# Side-chain substitutions in a minibinder against a Chitinimonas DUF4166 protein

A protein surface that sets nonpolar side chains beside charged ones poses a chemical problem: a binder must cover the former without stripping water from the latter and leaving them unpaired. The site studied here, on a DUF4166 domain-containing protein from Chitinimonas, placed proline, leucine and tryptophan on a helix next to a loop bearing glutamate and arginine.

Target sequence: MPSLYQTALGPEFGQLVPLLQWFHTEVRTVWQGEATVRWSRNPLFRLLVLLARLPKEGEDIAVAVQLFVHDGKEIWQRRFADRPMVSRQYMDADGLCESMGLFSLLLSTEVHEGGLIQHSTQSRWLGISLPTFLALRVMAKEWSERGRMHFDVTIYWGRWELIRYTGWLQPIYSRWLPSNSDSEIYAA

Starting minibinder, 66 residues: SLEERAKKIVKELGGKIIELEEYSHSPNSKSVRVRAIIDDEEYAFLFYEEDGEFYANMAIIMKEED

Predicted starting complex, target first:
């Protein structure tokens, strides 16, 4: 059965580098790494990020990511240190979508030089499309470098940057621990 | 060959290979994926070369609770 991103990218999926193809096809595996999280310098936007429970600002923050399928949707279970950030991705009539809480985004995804470039094209709250100046927007890049999957994600509110997180993940052996994600993991 | 290196490594880890597939991503980019059982646990492997370096990756497959 093709993965969500195989479906969304179609033939272009084959142009992804091996590590990225594997990340987007080998669900039920745990990837771990580190991230740097930067919040906006604007005090009001910093308060919004805090209230939205987005990742805490910092450097060399431990990150874990697990993808799995539930009810026909791909669950993106992320953890930045001790703070989870969970979303659901799926195919809709309008294309690839991602939802988190009451927000949902329509995503445009393409392959560039073996990596992935993604940006939102529409933002909705409770199913209602938001005007551009109130829309949450996402710009994301993924690429492989020196055996690591790198990511660079920026979340905007309208034209203002709210939060950016950059870092890397490695495909790592892990034991499944139902209570938390602090397991020891070995790289192969 | 990439496939032969992959088989050797998995077998040295005590793996019983269930599935092996080779992929070509471009004329100069190939990878091998292996699924194997080690001590009653299923593992996924990815082997590939990038910039003259060989990479071997291993991850456990989390079981479904059905």
């Amino acid at each position: 059965m093709p993965s969500l991103y195989q479906t969304a990218l179609g033939p272009e999926f084959g142009q992804l580098v091996p590590l990225l193809q594997w990340f987007h096809t080998e669900v039920r595996t745990v990837w771990q790494g580190e991230a740097t999280v930067r919040w906006s310098r604007n005090p009001l936007f910093r308060l919004l990020v805090l209230l939205a429970r987005l990742p805490k600002e910092g450097e060399d923050i431990a990150v874990a990511v697990q993808l799995f399928v539930h009810d026909g949707k791909e669950i993106w279970q992320r953890r930045f240190a001790d703070r989870p950030m969970v979303s659901r991705q799926y195919m809709d009539a309008d294309g690839l979508c991602e939802s988190m809480g009451l927000f949902s985004l329509l995503l445009s995804t393409e392959v560039h030089e073996g990596g992935l470039i993604q940006h939102s094209t529409q933002s909705r709250w409770l199913g209602i499309s938001l005007p551009t100046f109130l829309a949450l927007r996402v710009m994301a890049k993924e690429w492989s470098e020196r055996g690591r999957m790198h990511f660079d994600v920026t979340i905007y509110w309208g034209r203002w940057e709210l939060i950016r997180y950059t870092g890397w993940l490695q495909p790592i052996y892990s034991r499944w621990l139902p209570s938390n994600s602090d397991s020891e993991i070995y790289a192969a | 060959s990439l496939e032969e290196r992959a088989k050797k490594i998995v077998k040295e880890l005590g793996g019983k290979i269930i599935e092996l597939e080779e992929y070509s991503h471009s004329p100069n980019s190939k990878s091998v994926r292996v699924r194997a059982i080690i001590d009653d646990e299923e593992y996924a492997f990815l082997f590939y070369e990038e910039d003259g370096e060989f990479y071997a990756n291993m991850a456990i497959i989390m079981k479904e609770e059905d």

All structures and effects were computed, and none was measured experimentally.

The starting binder laid its β-sheet across target Pro18, Leu19 and Trp22, and formed salt bridges with target Glu26 and Arg28. Each design introduced one substitution into the parent sequence, meaning the best design up to that point, and was compared with it.

## The C-terminal tail and the face over the target helix

For E65T, the predicted call was no difference. Neither Glu65 nor its threonine replacement, in the binder's tail, made a persistent contact with the target. The modelled pose shifted, but the negative charge appeared dispensable, and the parent sequence was retained.

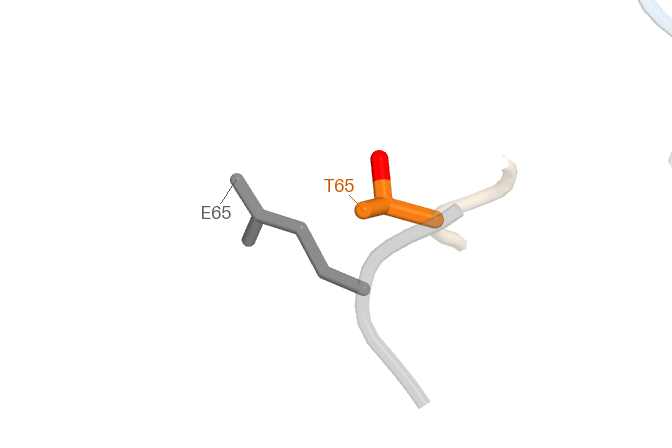
E65T, with the old binder overlaid on the new pose, the old side chain in gray and the new in orange; target residues, blue in the close-ups, were too distant to draw here. Only one of the repeated predictions is pictured each time, with dashes for its possible hydrogen bonds; the text counts only contacts that most of the models share.

With L46F in place, predicted binding fell sharply. Binder Leu46, on strand 3, had rested against target Pro18, Leu19 and Trp22, whereas the phenylalanine design could not be placed on the target with confidence. The site probably could not accommodate a larger, rigid ring, although no reliable structure was available to show a clash. Leu46 was kept.

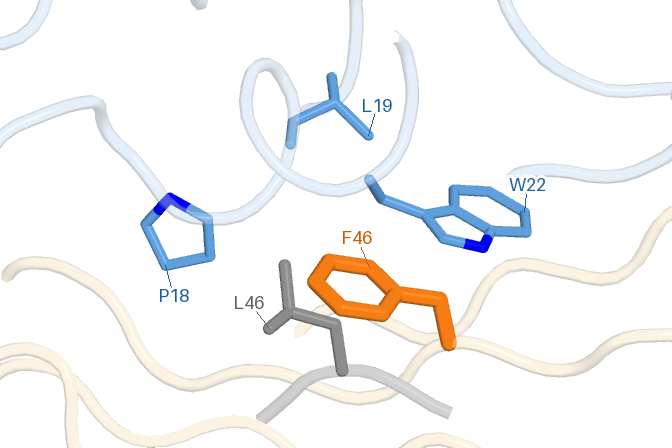
L46F beside target Pro18, Leu19 and Trp22.

The next substitution, S29L, was predicted to help binding. Binder Ser29, on strand 2, had only grazed target Pro18, while leucine settled against its ring. Fuller nonpolar coverage of the proline was the likely benefit, and the design improved despite losing the hydrogen bond from binder His25 to target Gln21. S29L was carried forward.

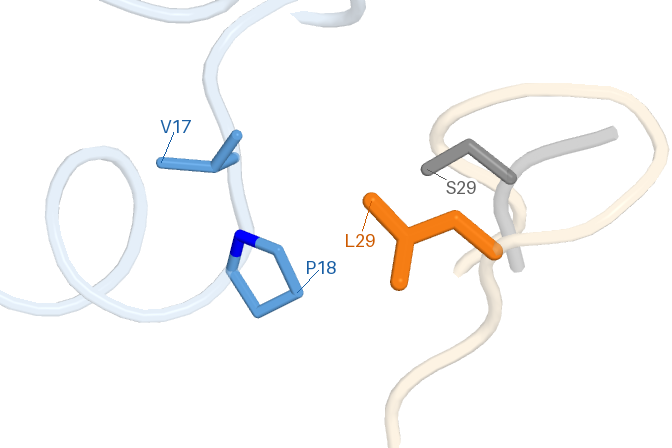
S29L with target Val17 and Pro18.

## The periphery and the centre of the sheet

The computed outcome of F54I for engagement of the target was a loss. Binder Phe54, on strand 4, had no lasting target contact, and isoleucine merely brushed target Leu177, Pro178 and Ser179. Binder His25 and Asn57 gained hydrogen bonds to target Gln21 and Ser174, respectively, while binder Tyr23 lost its packing against Gln21. These mixed changes did not clearly explain the result, and Phe54 was retained.

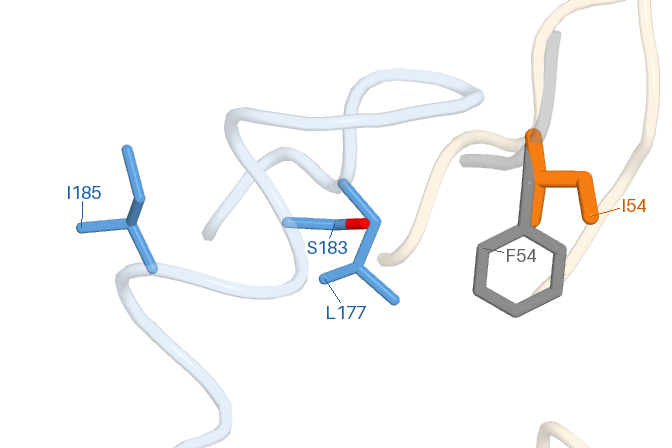
F54I with target Leu177, Ser183 and Ile185.

For A44S, the call was better predicted binding. Binder Ala44, on strand 3, had lain against target Trp22 and Glu26. Serine preserved that packing and added a hydrogen bond to Trp22, and binder Ala59 also came into contact with the tryptophan. An indole ring is largely nonpolar but carries an NH donor, so a small hydroxyl plausibly gave it a partner with little added bulk. A44S joined S29L in the parent sequence.

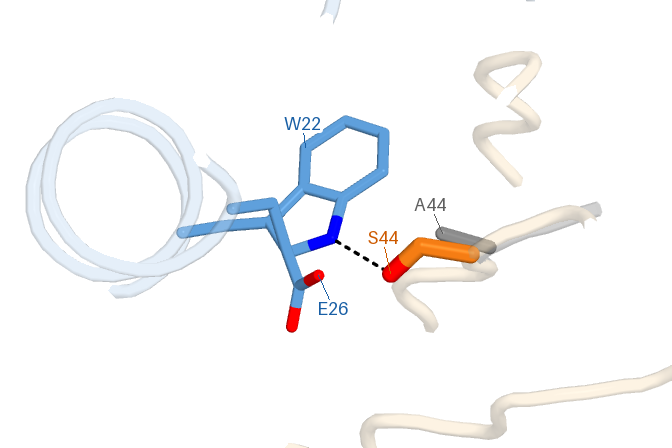
A44S beside target Trp22 and Glu26.

With E12L in place, modelled binding stayed level. Glu12, on the binder's helix, had made no sustained target contact, and leucine only just reached target Tyr186. Binder Ser44 gained a hydrogen bond to target Glu26, while binder Tyr23 lost contact with target Gly14 and Gln21. These changes either offset each other or mattered little, and the substitution was not adopted.

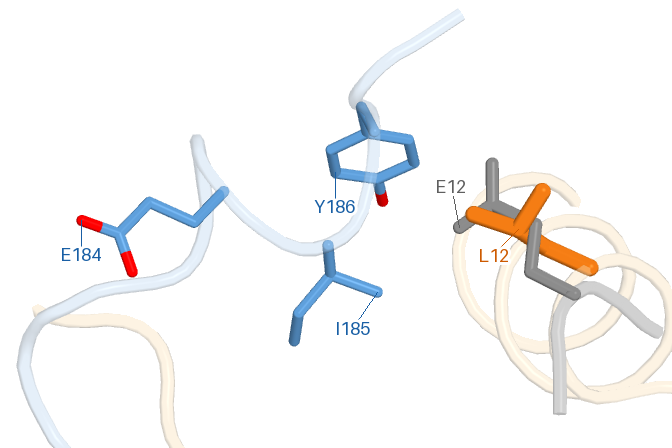
E12L with target Glu184, Ile185 and Tyr186.

## Polar contacts at either end of the target helix

R35F was predicted to hurt binding. Binder Arg35, on strand 2, had formed a salt bridge with target Glu26 while lying near the like charge of target Arg28. Phenylalanine removed both interactions and found no stable contact of its own, suggesting that the attraction had outweighed the repulsion. Among other changes, binder Arg5 lost its hydrogen bond to the backbone of target Ser179, and bonds gained by binder His25 and Ser44 did not rescue the design. Arg35 was kept.

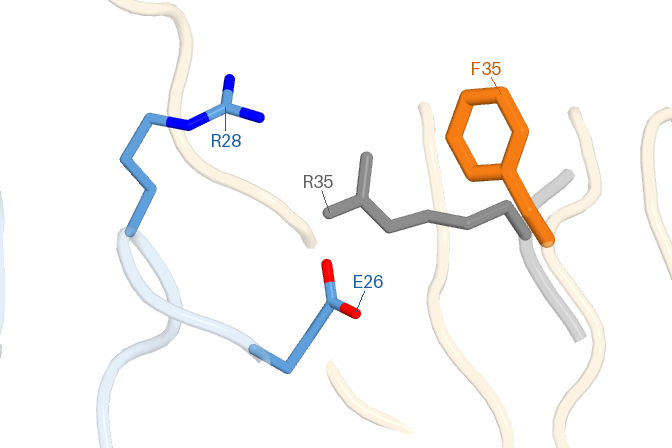
R35F with target Glu26 and Arg28.

The predicted outcome of H25F was a large loss of engagement. Binder His25, on strand 1, had hydrogen-bonded to the backbone of target Leu16 and lain against Pro18 and Gln21. Phenylalanine, which lacks the ring nitrogens needed for that bond, contacted target Gly14 instead. Hydrogen bonds from binder Arg5 and Gly52 to target Ser179 also disappeared. Histidine seemed to provide a polar anchor that aromatic character alone could not replace, and it was retained.

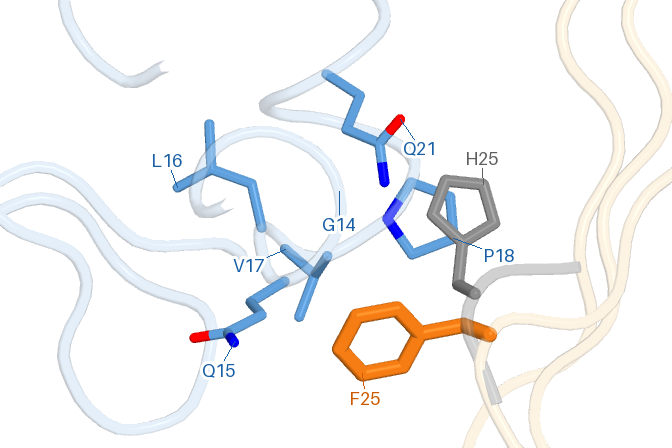
H25F with the target segment from Gly14 to Pro18, and Gln21.

For R33Y, the computed call was far worse. Binder Arg33, on strand 2, had packed against target Trp22 and Glu26 and formed a salt bridge with the latter. Tyrosine kept the packing but offered Glu26 only a neutral hydrogen bond, which pointed to a need for positive charge here. Lost contacts from binder Arg5 and Tyr23 may also have contributed. The parent sequence was unchanged.

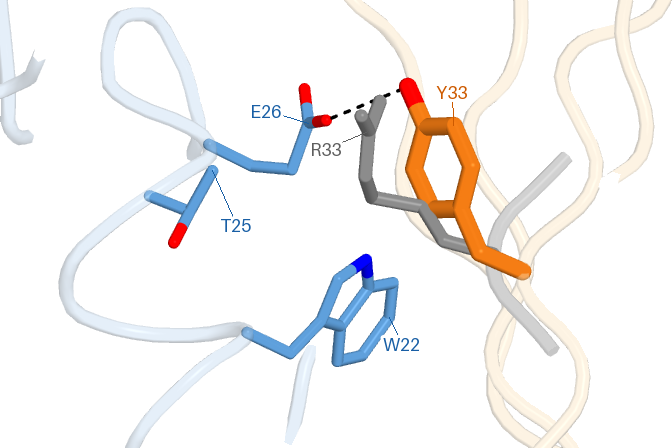
R33Y beside target Trp22, Thr25 and Glu26.

With I61R in place, predicted binding dropped steeply. Binder Ile61, in the loop after strand 4, had rested against target Arg28; arginine gave up that contact for a salt bridge with target Glu26. Because binder Arg33 and Arg35 already engaged this glutamate, a further cation may have crowded like charges together while sacrificing useful packing. A new salt bridge was thus no guarantee of improvement, and Ile61 was kept.

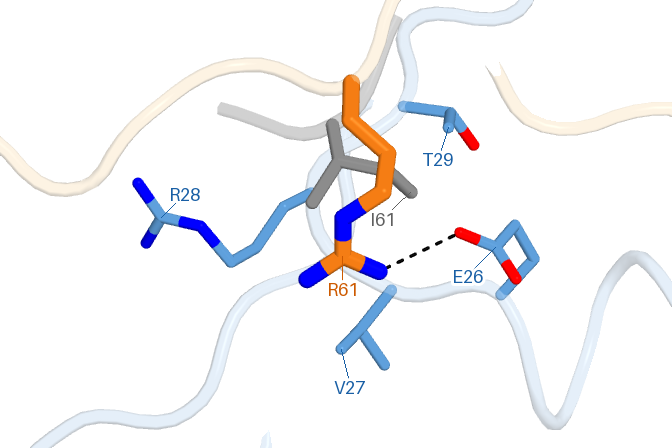
I61R with target Glu26, Val27, Arg28 and Thr29.

## Strand 4 and its surroundings

N57H helped binding in the prediction. Binder Asn57, on strand 4, had contacted target Trp22 and Pro171 and hydrogen-bonded to Ser174. Histidine stayed against Trp22 and exchanged the other contacts for packing against target Leu19 and Gly147, so the larger side chain probably filled this space better. Binder Ser44 also gained a hydrogen bond to target Glu26, although that bond had appeared in neutral and poorer designs too. N57H was carried forward with S29L and A44S.

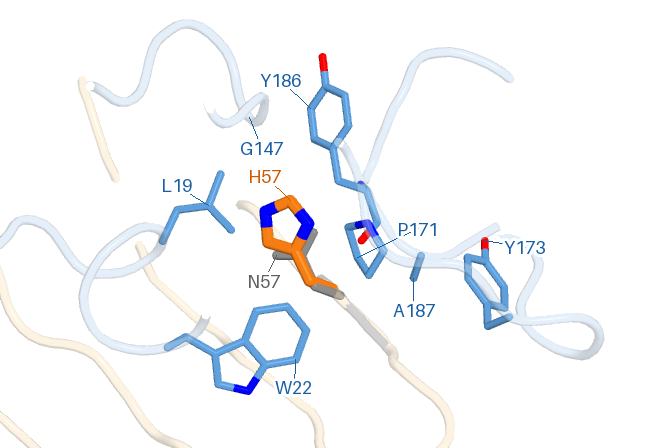
N57H among target residues including Leu19, Trp22, Gly147 and Pro171.

The outcome of I60V for modelled engagement was no appreciable change. Binder Ile60, on strand 4, had made glancing contact with target Arg28, Thr29 and Ile172, and valine still skimmed Arg28 and Thr29. Shortening a side chain so lightly involved apparently cost little. The parent sequence kept Ile60.

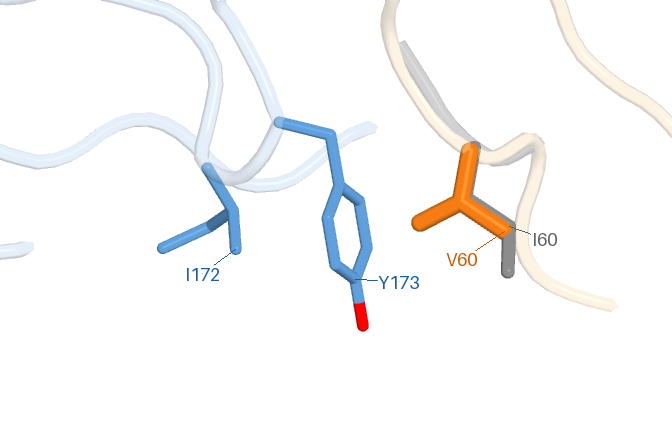
I60V with target Ile172 and Tyr173.

For Y55F, the prediction was a near tie. Binder Tyr55, on strand 4, had lain against target Arg146 and Gly147; phenylalanine did the same and also reached target Trp176. The hydroxyl therefore seemed unnecessary, while the added contact brought no evident advantage. Tyr55 remained.

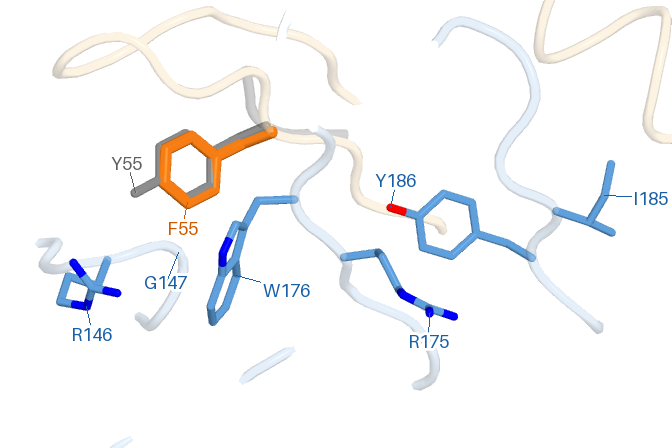
Y55F with nearby target residues including Arg146, Gly147 and Trp176.

With D66N in place, expected binding held steady. Neither aspartate nor asparagine at the binder's C terminus engaged the target consistently. Binder Ile9 and Leu13 gained packing against target Tyr186 without a net benefit. As at position 65, the charge appeared to matter little, and the substitution was not carried forward.

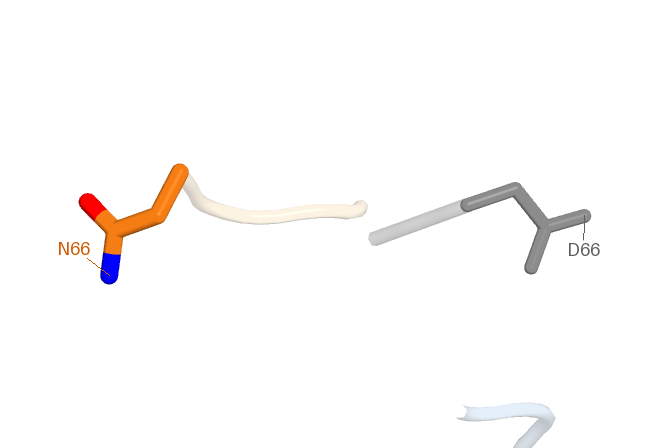
D66N, with the old binder overlaid on the new pose and no target residue near enough to draw.

H57M did not appreciably change predicted binding. Methionine preserved the packing of binder His57 against target Trp22 and Gly147, but not against Leu19. Elsewhere, binder Ile61 gained contact with target Glu26, and binder Met58 lost contact with target Tyr173. Both histidine and methionine reached Gly147 where asparagine had not, suggesting that filling this space mattered more than imidazole chemistry. His57 was retained.

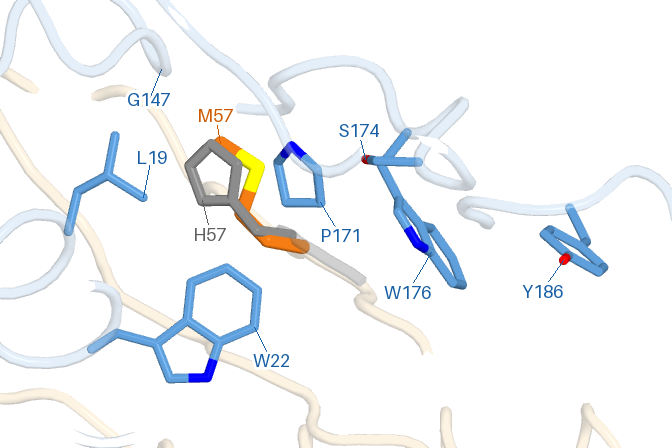
H57M among target residues including Leu19, Trp22 and Gly147.

The computed outcome of M58V was essentially unchanged engagement. Binder Met58, on strand 4, had contacted target Tyr173 and Ala187. Valine kept the packing against Tyr173, and its backbone formed a hydrogen bond with the backbone of that residue; binder Ile61 again met target Glu26. These gains may have balanced the lost Ala187 contact. Met58 stayed in the parent sequence.

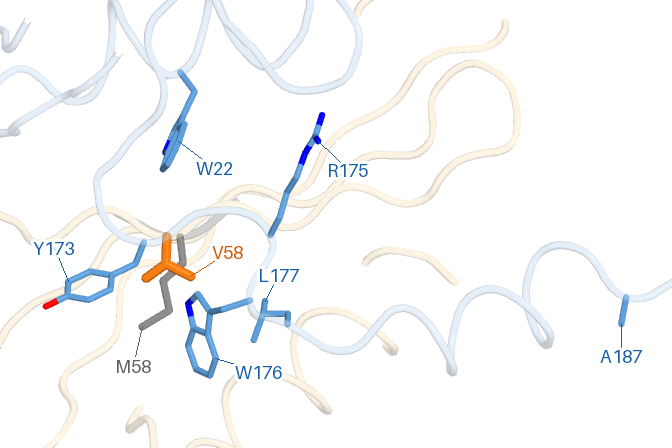
M58V with surrounding target residues including Trp22, Tyr173 and Ala187.

For Y43F, the predicted call was no difference. Binder Tyr43, on strand 3, had touched target Tyr173 in the starting design but had no persistent target contact in the parent sequence, and phenylalanine made none either. Removing the hydroxyl apparently took nothing from the interface, and Tyr43 was left in place.

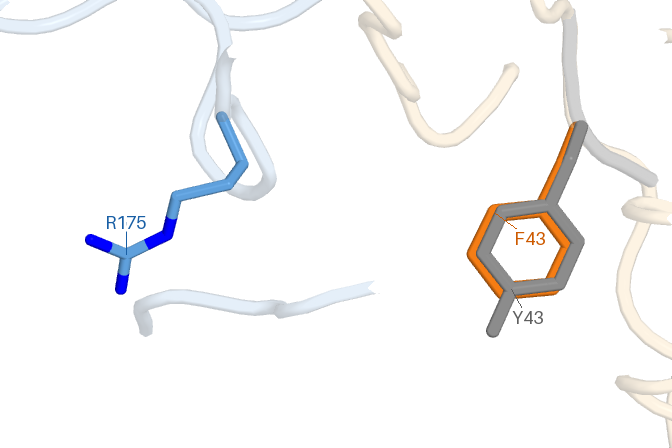
Y43F with target Arg175.

## The assembled interface

The best design combined S29L, A44S and N57H, and was predicted to bind far better than the starting minibinder, with a confidently modelled interface.

Final sequence: SLEERAKKIVKELGGKIIELEEYSHSPNLKSVRVRAIIDDEEYSFLFYEEDGEFYAHMAIIMKEED

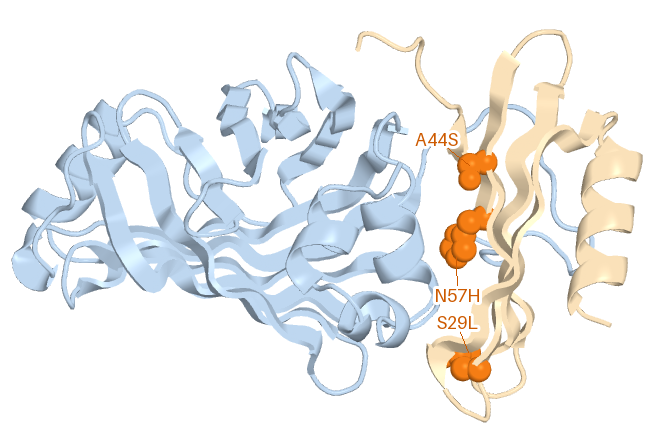
The whole final complex, with the target in pale blue, the binder in pale orange and the side chains introduced by S29L, A44S and N57H as orange spheres.

The predictions favored a sheet fitted closely over target Pro18, Leu19 and Trp22. On the binder, this meant leucine at position 46, nonpolar coverage of the proline from position 29, a small hydroxyl at 44 to partner the tryptophan, and a space-filling histidine or methionine at 57. Around that centre, they favored histidine at 25 to bond with the backbone of target Leu16, arginines at 33 and 35 to pair with target Glu26, and isoleucine at 61 against target Arg28. Binder Met62 also made a backbone hydrogen bond with Arg28, although this position was never varied.

The substitutions tried at binder positions 12, 43, 55, 58, 60, 65 and 66 were tolerated without predicted benefit. The predictions disfavored a bulkier ring at 46, replacing the polar anchors at 25, 33 or 35 with phenylalanine or tyrosine as tested, and trading the packing at 61 for another positive charge near target Glu26. They also argued against exchanging Phe54 for isoleucine, even though that phenylalanine made no lasting contact with the target.